Replacements on a nanobody against a bacterial superoxide dismutase

The residue that stands out on this site is a leucine on the target's surface. Five different side chains of the starting nanobody reach it or its backbone, so much of the interface is organised around one greasy spot. The target is a superoxide dismutase from a Saprospiraceae bacterium, or possibly one domain of it; enzymes of this family break down superoxide.

Target sequence: MKSQLMFFLFTLLMVTNACEPKNTAKSSGSDTLQLNNGEKWEVNEEMMPYLKGMQGALLSYDVAEGDYTMLAETLHGYNKKLIKSCTMDGKSHDQLHVWLHPYLELTDALSKAKTADDAAQIVLKIKSSFETFNQHFQ

Starting nanobody: QVQLQESGGGLVQAGGSLRLSCAASGNTSSINYMGWYRQAPGKEREFVAGIYIGIPLYADSVKGRFTISRDNAKNTVYLQMNSLKPEDTAVYYCAAIKSFFSPRYWGQGTQVTVSS

The predicted pose of the binder on its target:
Amino acid sequence: MKSQLMFFLFTLLMVTNACEPKNTAKSSGSDTLQLNNGEKWEVNEEMMPYLKGMQGALLSYDVAEGDYTMLAETLHGYNKKLIKSCTMDGKSHDQLHVWLHPYLELTDALSKAKTADDAAQIVLKIKSSFETFNQHFQ
Amino acid sequence: QVQLQESGGGLVQAGGSLRLSCAASGNTSSINYMGWYRQAPGKEREFVAGIYIGIPLYADSVKGRFTISRDNAKNTVYLQMNSLKPEDTAVYYCAAIKSFFSPRYWGQGTQVTVSS
């Protein structure tokens, strides 16, 4: 429900409570994104150009002849801007982090890929990550 | 399913301008990405410019000189190329993608030659 996603500016800074229910521990593997009572979570508008830019960069990348190192650098640049632009709070922010953390690990893995075959498989995983994003966020 | 036809290539002197067009036909619903790539003789094909749901992207080598735009009603993407240099000489290919896992469709290419 969109009304459940009302944002309160800068109330986030005092959140020191015990863990939200689904902190991603790297050893667990069962965390999944949820919908907001059947609706997508809303991101703030300032994030949208970076989210679209990331997806455009993935679509522009030609796996047969593309430069995966340059793709990784491009995604890292967008990642920094996305994080800086985020003003989400509450449950929507928690859900964003459920998606964001594995995505950031994939882009780090891409920057460390040793072969084009490894990079291509990582790119497929990043594309799947954005399909999941698009199914849960708007 | 999607056919792409490029046009607008040709011979131009360095410093000149050229405008490429690429019209999509066939099953064109939900084409989310259209872009331009180029291949010079003996080199790999490289990305030039793309547009994804209204957001343009450019290779560093063409930023500030090339502009991509799209007419969604005509399913046509354009590449305005200004301040052309001899190193821009290549066959330019149009590409289109419907979604992340859909095939990338390619045009046949159009030659751009920039003389000194």
């Amino acid at each position: 429900m969109k009304s459940q996603l009302m944002f309160f500016l800068f109330t986030l800074l005092m959140v020191t409570n015990a863990c939200e229910p689904k902190n991603t521990a790297k050893s667990s593997g069962s965390d999944t994104l949820q919908l907001n009572n059947g609706e997508k979570w809303e991101v703030n508008e300032e994030m949208m150009p970076y989210l679209k830019g990331m997806q455009g960069a993935l679509l522009s990348y030609d796996v047969a002849e593309g430069d995966y190192t340059m793709l990784a650098e491009t995604l890292h640049g967008y990642n920094k801007k996305l994080i800086k632009s985020c003003t989400m709070d509450g449950k929507s922010h928690d859900q964003l982090h459920v998606w964001l953390h594995p995505y950031l690990e994939l882009t780090d893995a891409l920057s460390k890929a040793k072969t084009a075959d490894d990079a291509a498989q990582i790119v497929l995983k990043i594309k799947s990550s954005f399909e999941t994003f698009n199914q849960h966020f708007q | 399913q999607v056919q792409l036809q490029e046009s607008g290539g040709g011979l131009v002197q360095a410093g000149g301008s050229l405008r490429l067009s690429c019209a999509a036909s066939g099953n064109t619903s939900s084409i989310n990405y259209m872009g331009w790539y180029r291949q010079a003789p003996g080199k790999e094909r490289e990305f030039v410019a793309g547009i994804y749901i209204g957001i343009p992207l450019y290779a560093d080598s063409v930023k500030g000189r090339f502009t991509i735009s799209r007419d969604n009603a005509k399913n046509t993407v354009y590449l305005q190329m200004n301040s052309l240099k001899p190193e821009d000489t290549a066959v330019y290919y149009c590409a289109a993608i419907k979604s992340f896992f859909s095939p990338r469709y390619w045009g046949q290419g159009t030659q751009v030659t920039v003389s000194s």

That leucine is the target's Leu59. Around it lie the target's Gln55, Gly56 and Ser60, with Lys52 to one side and a helix carrying Leu124, Lys127, Ser128 and Glu131 to the other. The nanobody covers this surface with Tyr33 from CDR1, Tyr52, Ile55 and Leu57 from CDR2, and Ile97, Phe100, Phe101 and Arg104 from CDR3. Framework residues Tyr37, Arg45 and Phe47 help at the edge.

Everything below, structures and outcomes alike, is a model's prediction; nothing here has been measured in a lab. Each variant is built on the working design, meaning the best one so far, and its replacements are kept only if it is predicted to do better.

1. With Phe101 to Asn installed, the nanobody is predicted to prove a far inferior binder. Phe101 sits in CDR3, where its ring lies against the target's Leu124, Lys127, Ser128 and Glu131. In the variant the nanobody settles in a different pose, and Asn101 instead hydrogen-bonds to the backbone of the target's Ser60 and Asp62 and touches Tyr61 and Asp62. A likely reason is that a small polar side chain can't replace the broad greasy surface of a phenylalanine, even with new hydrogen bonds. The starting design remains the working design.

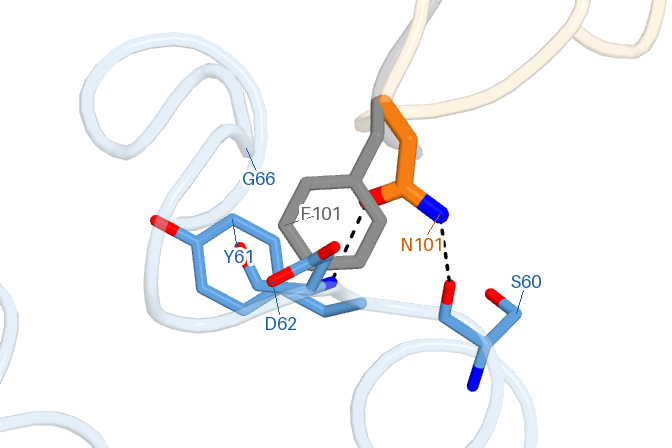
Phe101 to Asn, with the old binder laid onto the new pose: the old side chain is gray, the new one orange, and the target's Ser60, Tyr61, Asp62 and Gly66 are blue. These views use one predicted model apiece and draw its polar contacts as dashes; the description keeps to bonds found in a majority of the models.

2. Against the working design, Pro56 to Thr together with Phe101 to Asn is predicted to leave the nanobody a much poorer binder. Pro56, in CDR2, has no steady contact with the target to begin with, while Phe101 has the four-residue contact described above. The model can't place this variant with confidence, so there are no new contacts to read. Losing the Phe101 ring is probably enough to explain the drop, since that replacement alone does similar harm; what Thr56 adds is unknown. Neither replacement is kept.

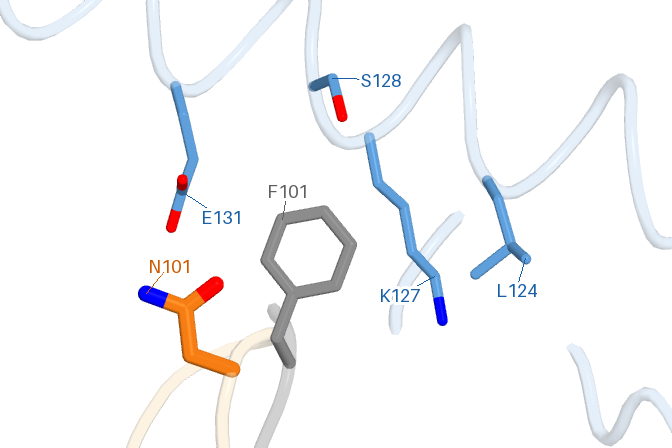
Phe101 to Asn, with the variant laid onto the earlier design's pose, near the target's Leu124, Lys127, Ser128 and Glu131.

3. All told, the variant with Tyr52 to Phe and Arg104 to Thr is predicted to bind the target much more weakly. Tyr52, in CDR2, lies over the target's Lys52, Gln55, Gly56 and Leu59 and also hydrogen-bonds to Gln55. Arg104, in CDR3, uses its side chain to hydrogen-bond to the backbone of the target's Leu59 and Tyr61. No reliable pose comes out for the pair. Phenylalanine keeps the ring but loses the hydroxyl, and threonine is much shorter than arginine, so lost polar contacts are a fair guess. The pair can't say which loss matters more, and both residues revert.

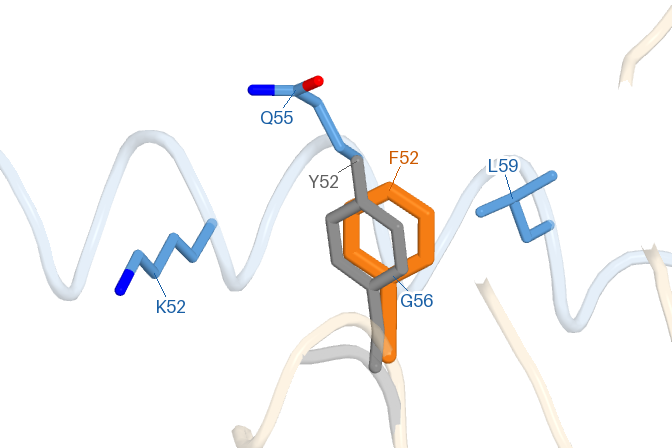
Tyr52 to Phe, with the variant laid onto the earlier design's pose, near the target's Lys52, Gln55, Gly56 and Leu59.

4. Relative to the working design, Tyr33 to Phe is predicted to make the nanobody an equivalent binder of the target. Tyr33, in CDR1, rests on the target's Leu59 and Ser60, and Phe33 rests on the same two residues. The two side chains differ only by a hydroxyl, which has no hydrogen bond to the target in this design, so the ring probably does most of the work here. With no predicted gain, the working design keeps Tyr33.

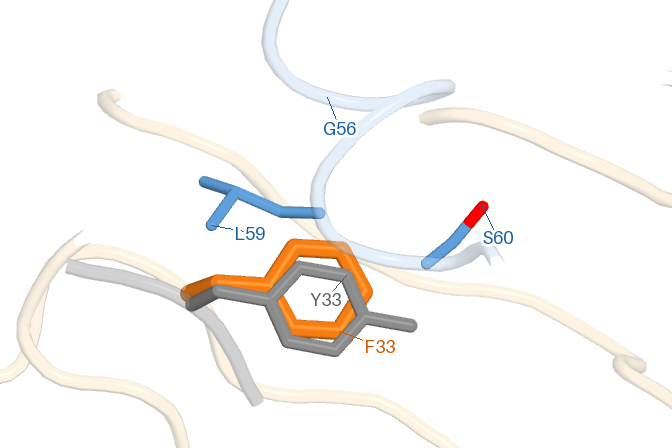
Tyr33 to Phe, near the target's Gly56, Leu59 and Ser60.

5. Carrying Tyr33 to Ser and Tyr52 to Ser, the nanobody is expected to attach to the target far less firmly. Before the change, Tyr33 covers Leu59 and Ser60, while Tyr52 covers Lys52, Gln55, Gly56 and Leu59 and bonds to Gln55. Afterwards the model has no trustworthy pose. Serine is small and has no ring, so removing two aromatic side chains from around Leu59 plausibly strips away much of the contact. The two effects stay tangled, and the working design stands.

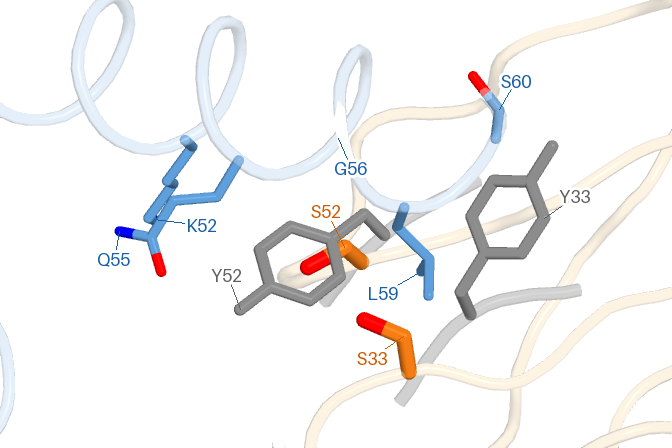
Tyr52 to Ser and Tyr33 to Ser, near the target's Lys52, Gln55, Gly56, Leu59 and Ser60.

6. In terms of binding the target, Arg104 to Ile presumably makes the nanobody far inferior to the working design. This one tests the CDR3 arginine by itself. Its side chain hydrogen-bonds to the backbone of the target's Leu59 and Tyr61, and the variant has no dependable pose to show what takes over. Isoleucine has bulk but no polar group, so it can't make those bonds, which is the simplest explanation. Arg104 stays.

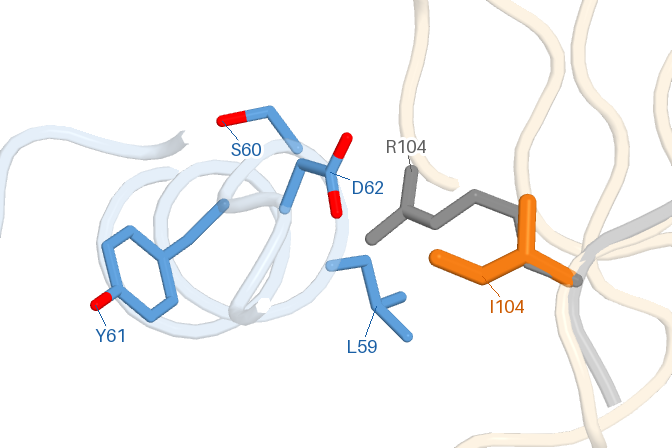
Arg104 to Ile, with the variant laid onto the earlier design's pose, near the target's Leu59, Ser60, Tyr61 and Asp62.

7. With Ile55 to Thr and Ile97 to Ala installed, the nanobody is predicted to prove a far inferior binder. Ile55, in CDR2, lies along the target's Lys52, and Ile97, in CDR3, presses on Leu59. The model gives no clear picture of either new residue. Both replacements reduce the greasy surface, one by adding polarity and the other by cutting size, and that may be the problem. How the blame divides is open, and both isoleucines return.

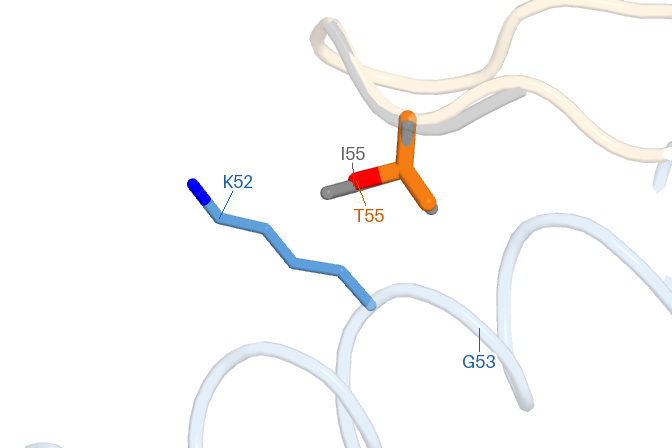
Ile55 to Thr, with the variant laid onto the earlier design's pose, near the target's Lys52 and Gly53.

8. Against the working design, Tyr33 to Leu with Ile97 to Pro is predicted to leave the nanobody a much poorer binder. Tyr33 and Ile97 both start out on the target's Leu59, with Tyr33 also touching Ser60. In the variant the nanobody moves elsewhere: Leu33 only grazes the target's Leu104 and Glu105, and Pro97 rests against Glu105. Leucine is greasy but not aromatic, and proline is more rigid than isoleucine; either could contribute to the loss of the original site. Neither is carried forward.

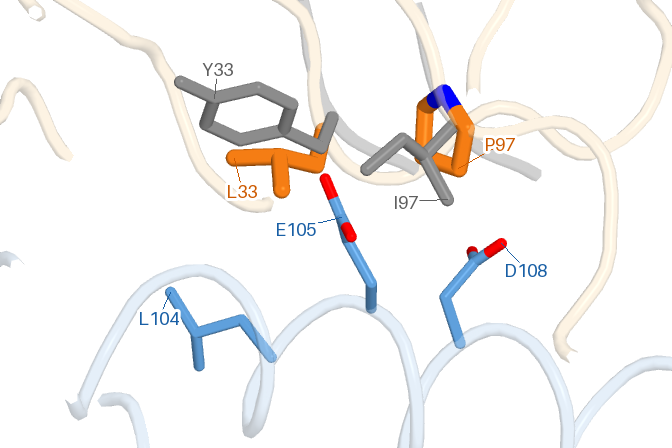
Tyr33 to Leu and Ile97 to Pro, with the old binder laid onto the new pose, near the target's Leu104, Glu105 and Asp108.

9. All told, the variant with Tyr33 to Ser and Arg104 to Gln is predicted to bind the target much more weakly. It gives up the Tyr33 ring on Leu59 and Ser60, along with the arginine that bonds to the backbone of Leu59 and Tyr61. Again, no pose can be trusted. Glutamine can still hydrogen-bond, but it is shorter than arginine and uncharged, so it may not fill the same role. Because Tyr33 changes too, this isn't a clean test of glutamine. The working design is unchanged.

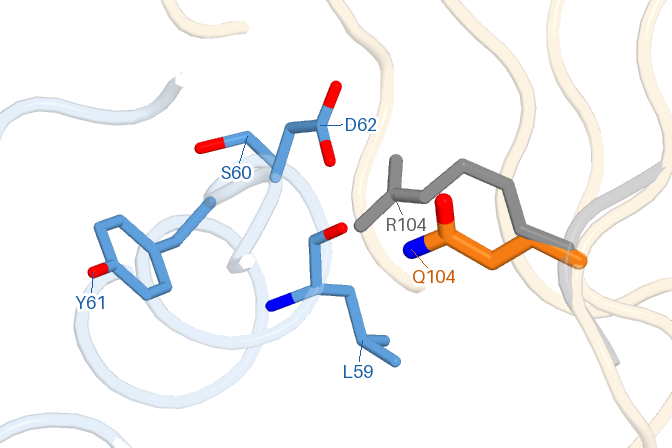
Arg104 to Gln, with the variant laid onto the earlier design's pose, near the target's Leu59, Ser60, Tyr61 and Asp62.

10. Relative to the working design, Ile55 to Val with Ser99 to Gly is predicted to make the nanobody a better binder of the target. Val55 still lies along the target's Lys52, as Ile55 did, and Gly99, in CDR3, brushes Leu59 just as lightly as Ser99. The contacts therefore don't explain the gain, and nothing here separates the two replacements. Both are carried forward, so the working design now has Val55 and Gly99.

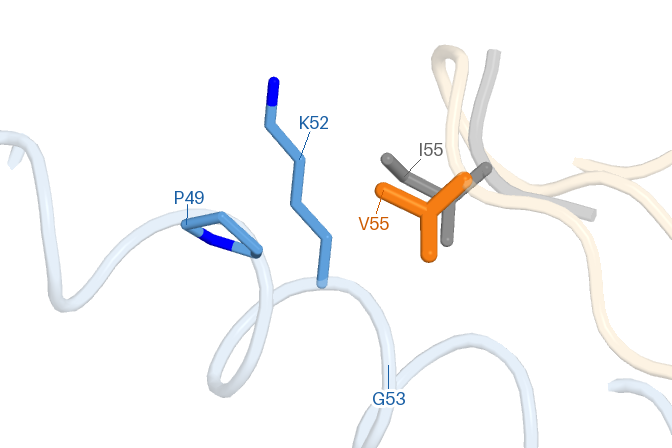
Ile55 to Val, near the target's Pro49, Lys52 and Gly53.

11. Carrying Ile53 to Glu, the nanobody is expected to attach to the target more firmly. Ile53, in CDR2, lies against the target's Lys52. Glu53 keeps that contact and adds a salt bridge to the same lysine. Elsewhere, Arg45 loses a backbone hydrogen bond to the target's Glu65, and Phe100 loses its touch on Glu131. The likely benefit is the pairing of opposite charges, which appears to outweigh those losses. Glu53 joins Val55 and Gly99 in the working design.

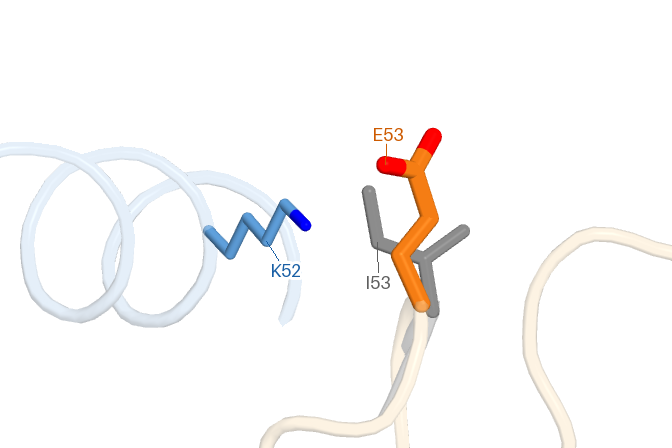
Ile53 to Glu, near the target's Lys52.

12. In terms of binding the target, Val55 to Leu with Phe101 to Asn presumably makes the nanobody far inferior to the working design. The pose shifts again. Leu55 leaves Lys52 for the target's Gly77, Tyr78 and Lys81, while Asn101 hydrogen-bonds to the backbone of Ser60 and Asp62 and touches Asp62. Asn101 alone did comparable damage in the starting design, so the missing aromatic ring is a likely cause; Leu55 can't be judged separately. Val55 and Phe101 remain.

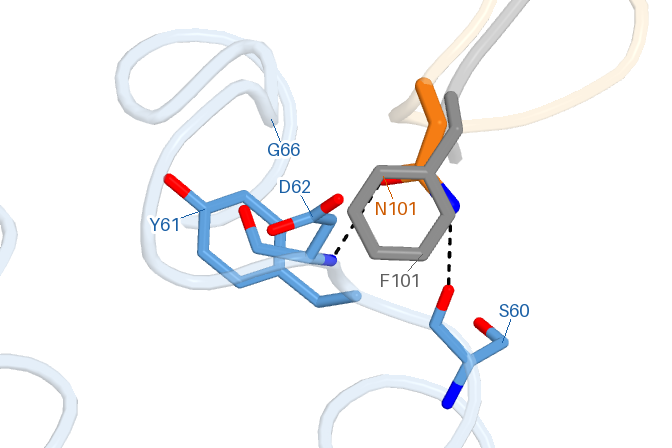
Phe101 to Asn, with the old binder laid onto the new pose, near the target's Ser60, Tyr61, Asp62 and Gly66.

13. With Gly99 to Ser and Phe101 to Val installed, the nanobody is predicted to prove a far inferior binder. Phe101 covers Leu124, Lys127, Ser128 and Glu131; Val101 only skims Glu131, as does Ser99. Tyr33 also loses a hydrogen bond to the target's Ser60, and Phe100 loses a backbone hydrogen bond to Lys127. Valine is greasy but small, so it probably can't cover what the phenylalanine covered. The effect of Ser99 isn't isolated, and both replacements are dropped.

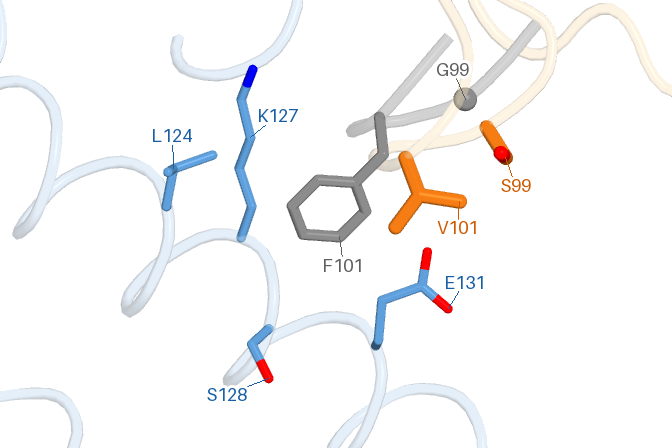
Phe101 to Val and Gly99 to Ser, near the target's Leu124, Lys127, Ser128 and Glu131.

14. Against the working design, Tyr33 to Ser with Phe100 to Ser is predicted to leave the nanobody a much poorer binder. Phe100, in CDR3, reaches the target's Gln55, Leu58, Leu59, Lys127 and Phe130, while Tyr33 covers Leu59 and Ser60 and hydrogen-bonds to Ser60. The variant yields no pose worth reading. Swapping two aromatic rings for small polar side chains plausibly costs a lot of greasy contact, though the shares can't be split. Both aromatics stay.

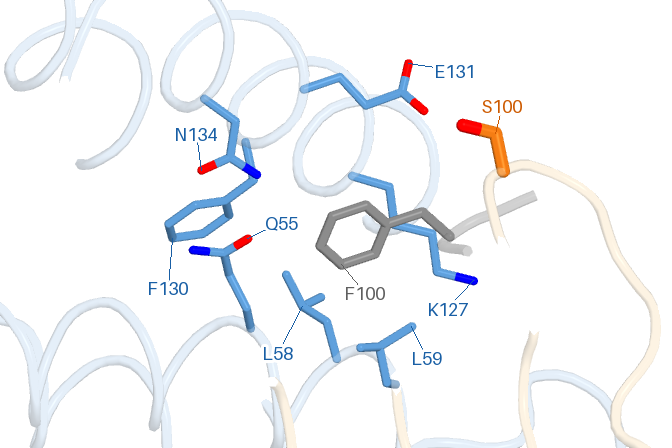
Phe100 to Ser, with the variant laid onto the earlier design's pose, near the target's Gln55, Leu58, Leu59, Lys127, Phe130, Glu131 and Asn134.

15. All told, the variant with Tyr33 to Lys and Leu57 to Phe is predicted to bind the target much more weakly. Tyr33 has its contacts with Leu59 and Ser60, and Leu57, in CDR2, touches the target's Ala57 and Tyr78. The model settles on no convincing pose. A charged, non-aromatic lysine looks like a poor partner for Leu59, but the bulkier Phe57 could matter as well. Neither is kept.

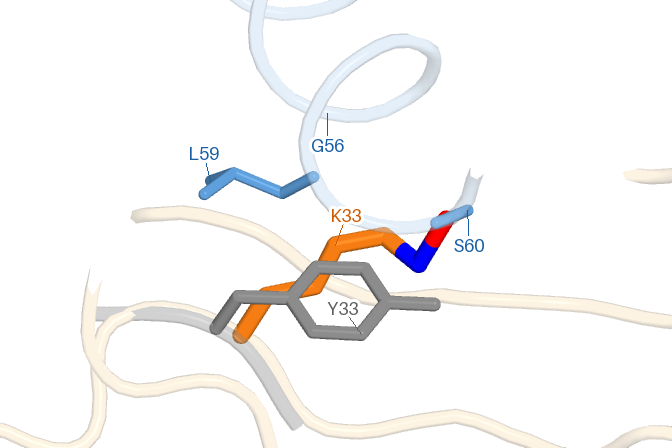
Tyr33 to Lys, near the target's Gly56, Leu59 and Ser60.

The best design overall is therefore the starting nanobody with Ile53 to Glu, Ile55 to Val and Ser99 to Gly. It is predicted to be a far better binder than the start, and its modelled interface is a confident one.

Final nanobody: QVQLQESGGGLVQAGGSLRLSCAASGNTSSINYMGWYRQAPGKEREFVAGIYEGVPLYADSVKGRFTISRDNAKNTVYLQMNSLKPEDTAVYYCAAIKGFFSPRYWGQGTQVTVSS

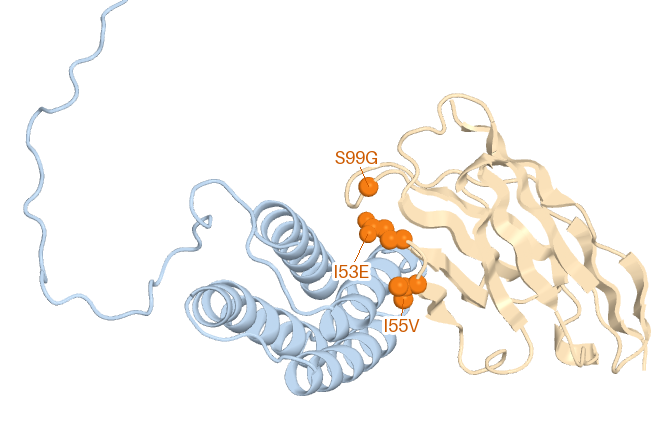
The whole final complex, with the target in pale blue, the binder in pale orange, and the side chains that differ from the start as orange spheres.

So what does this target want from a binder? The predictions favor a greasy, largely aromatic centre with a few well-placed polar contacts. The clearest evidence comes from positions changed alone. At 101, keep phenylalanine: asparagine fails by itself, and valine fails alongside Ser99. At 104, keep arginine for the backbone of Leu59 and Tyr61: isoleucine fails by itself, and threonine and glutamine fail in pairs. At 53, glutamate suits the target's Lys52.

At 33, use an aromatic residue. Phenylalanine matches tyrosine in the starting design, while serine, leucine and lysine appear only in losing pairs. Tyr52, Leu57, Ile97 and Phe100 also look worth keeping, but every replacement there was tested with a second one, so the case is weaker. Val55 and Gly99 are favored as a pair, with no way to say which one helps.

What to avoid is trading the large greasy side chains around Leu59 and the Lys127 helix for small or polar ones, or giving up Arg104. New hydrogen bonds don't necessarily make up for it, as Asn101 suggests.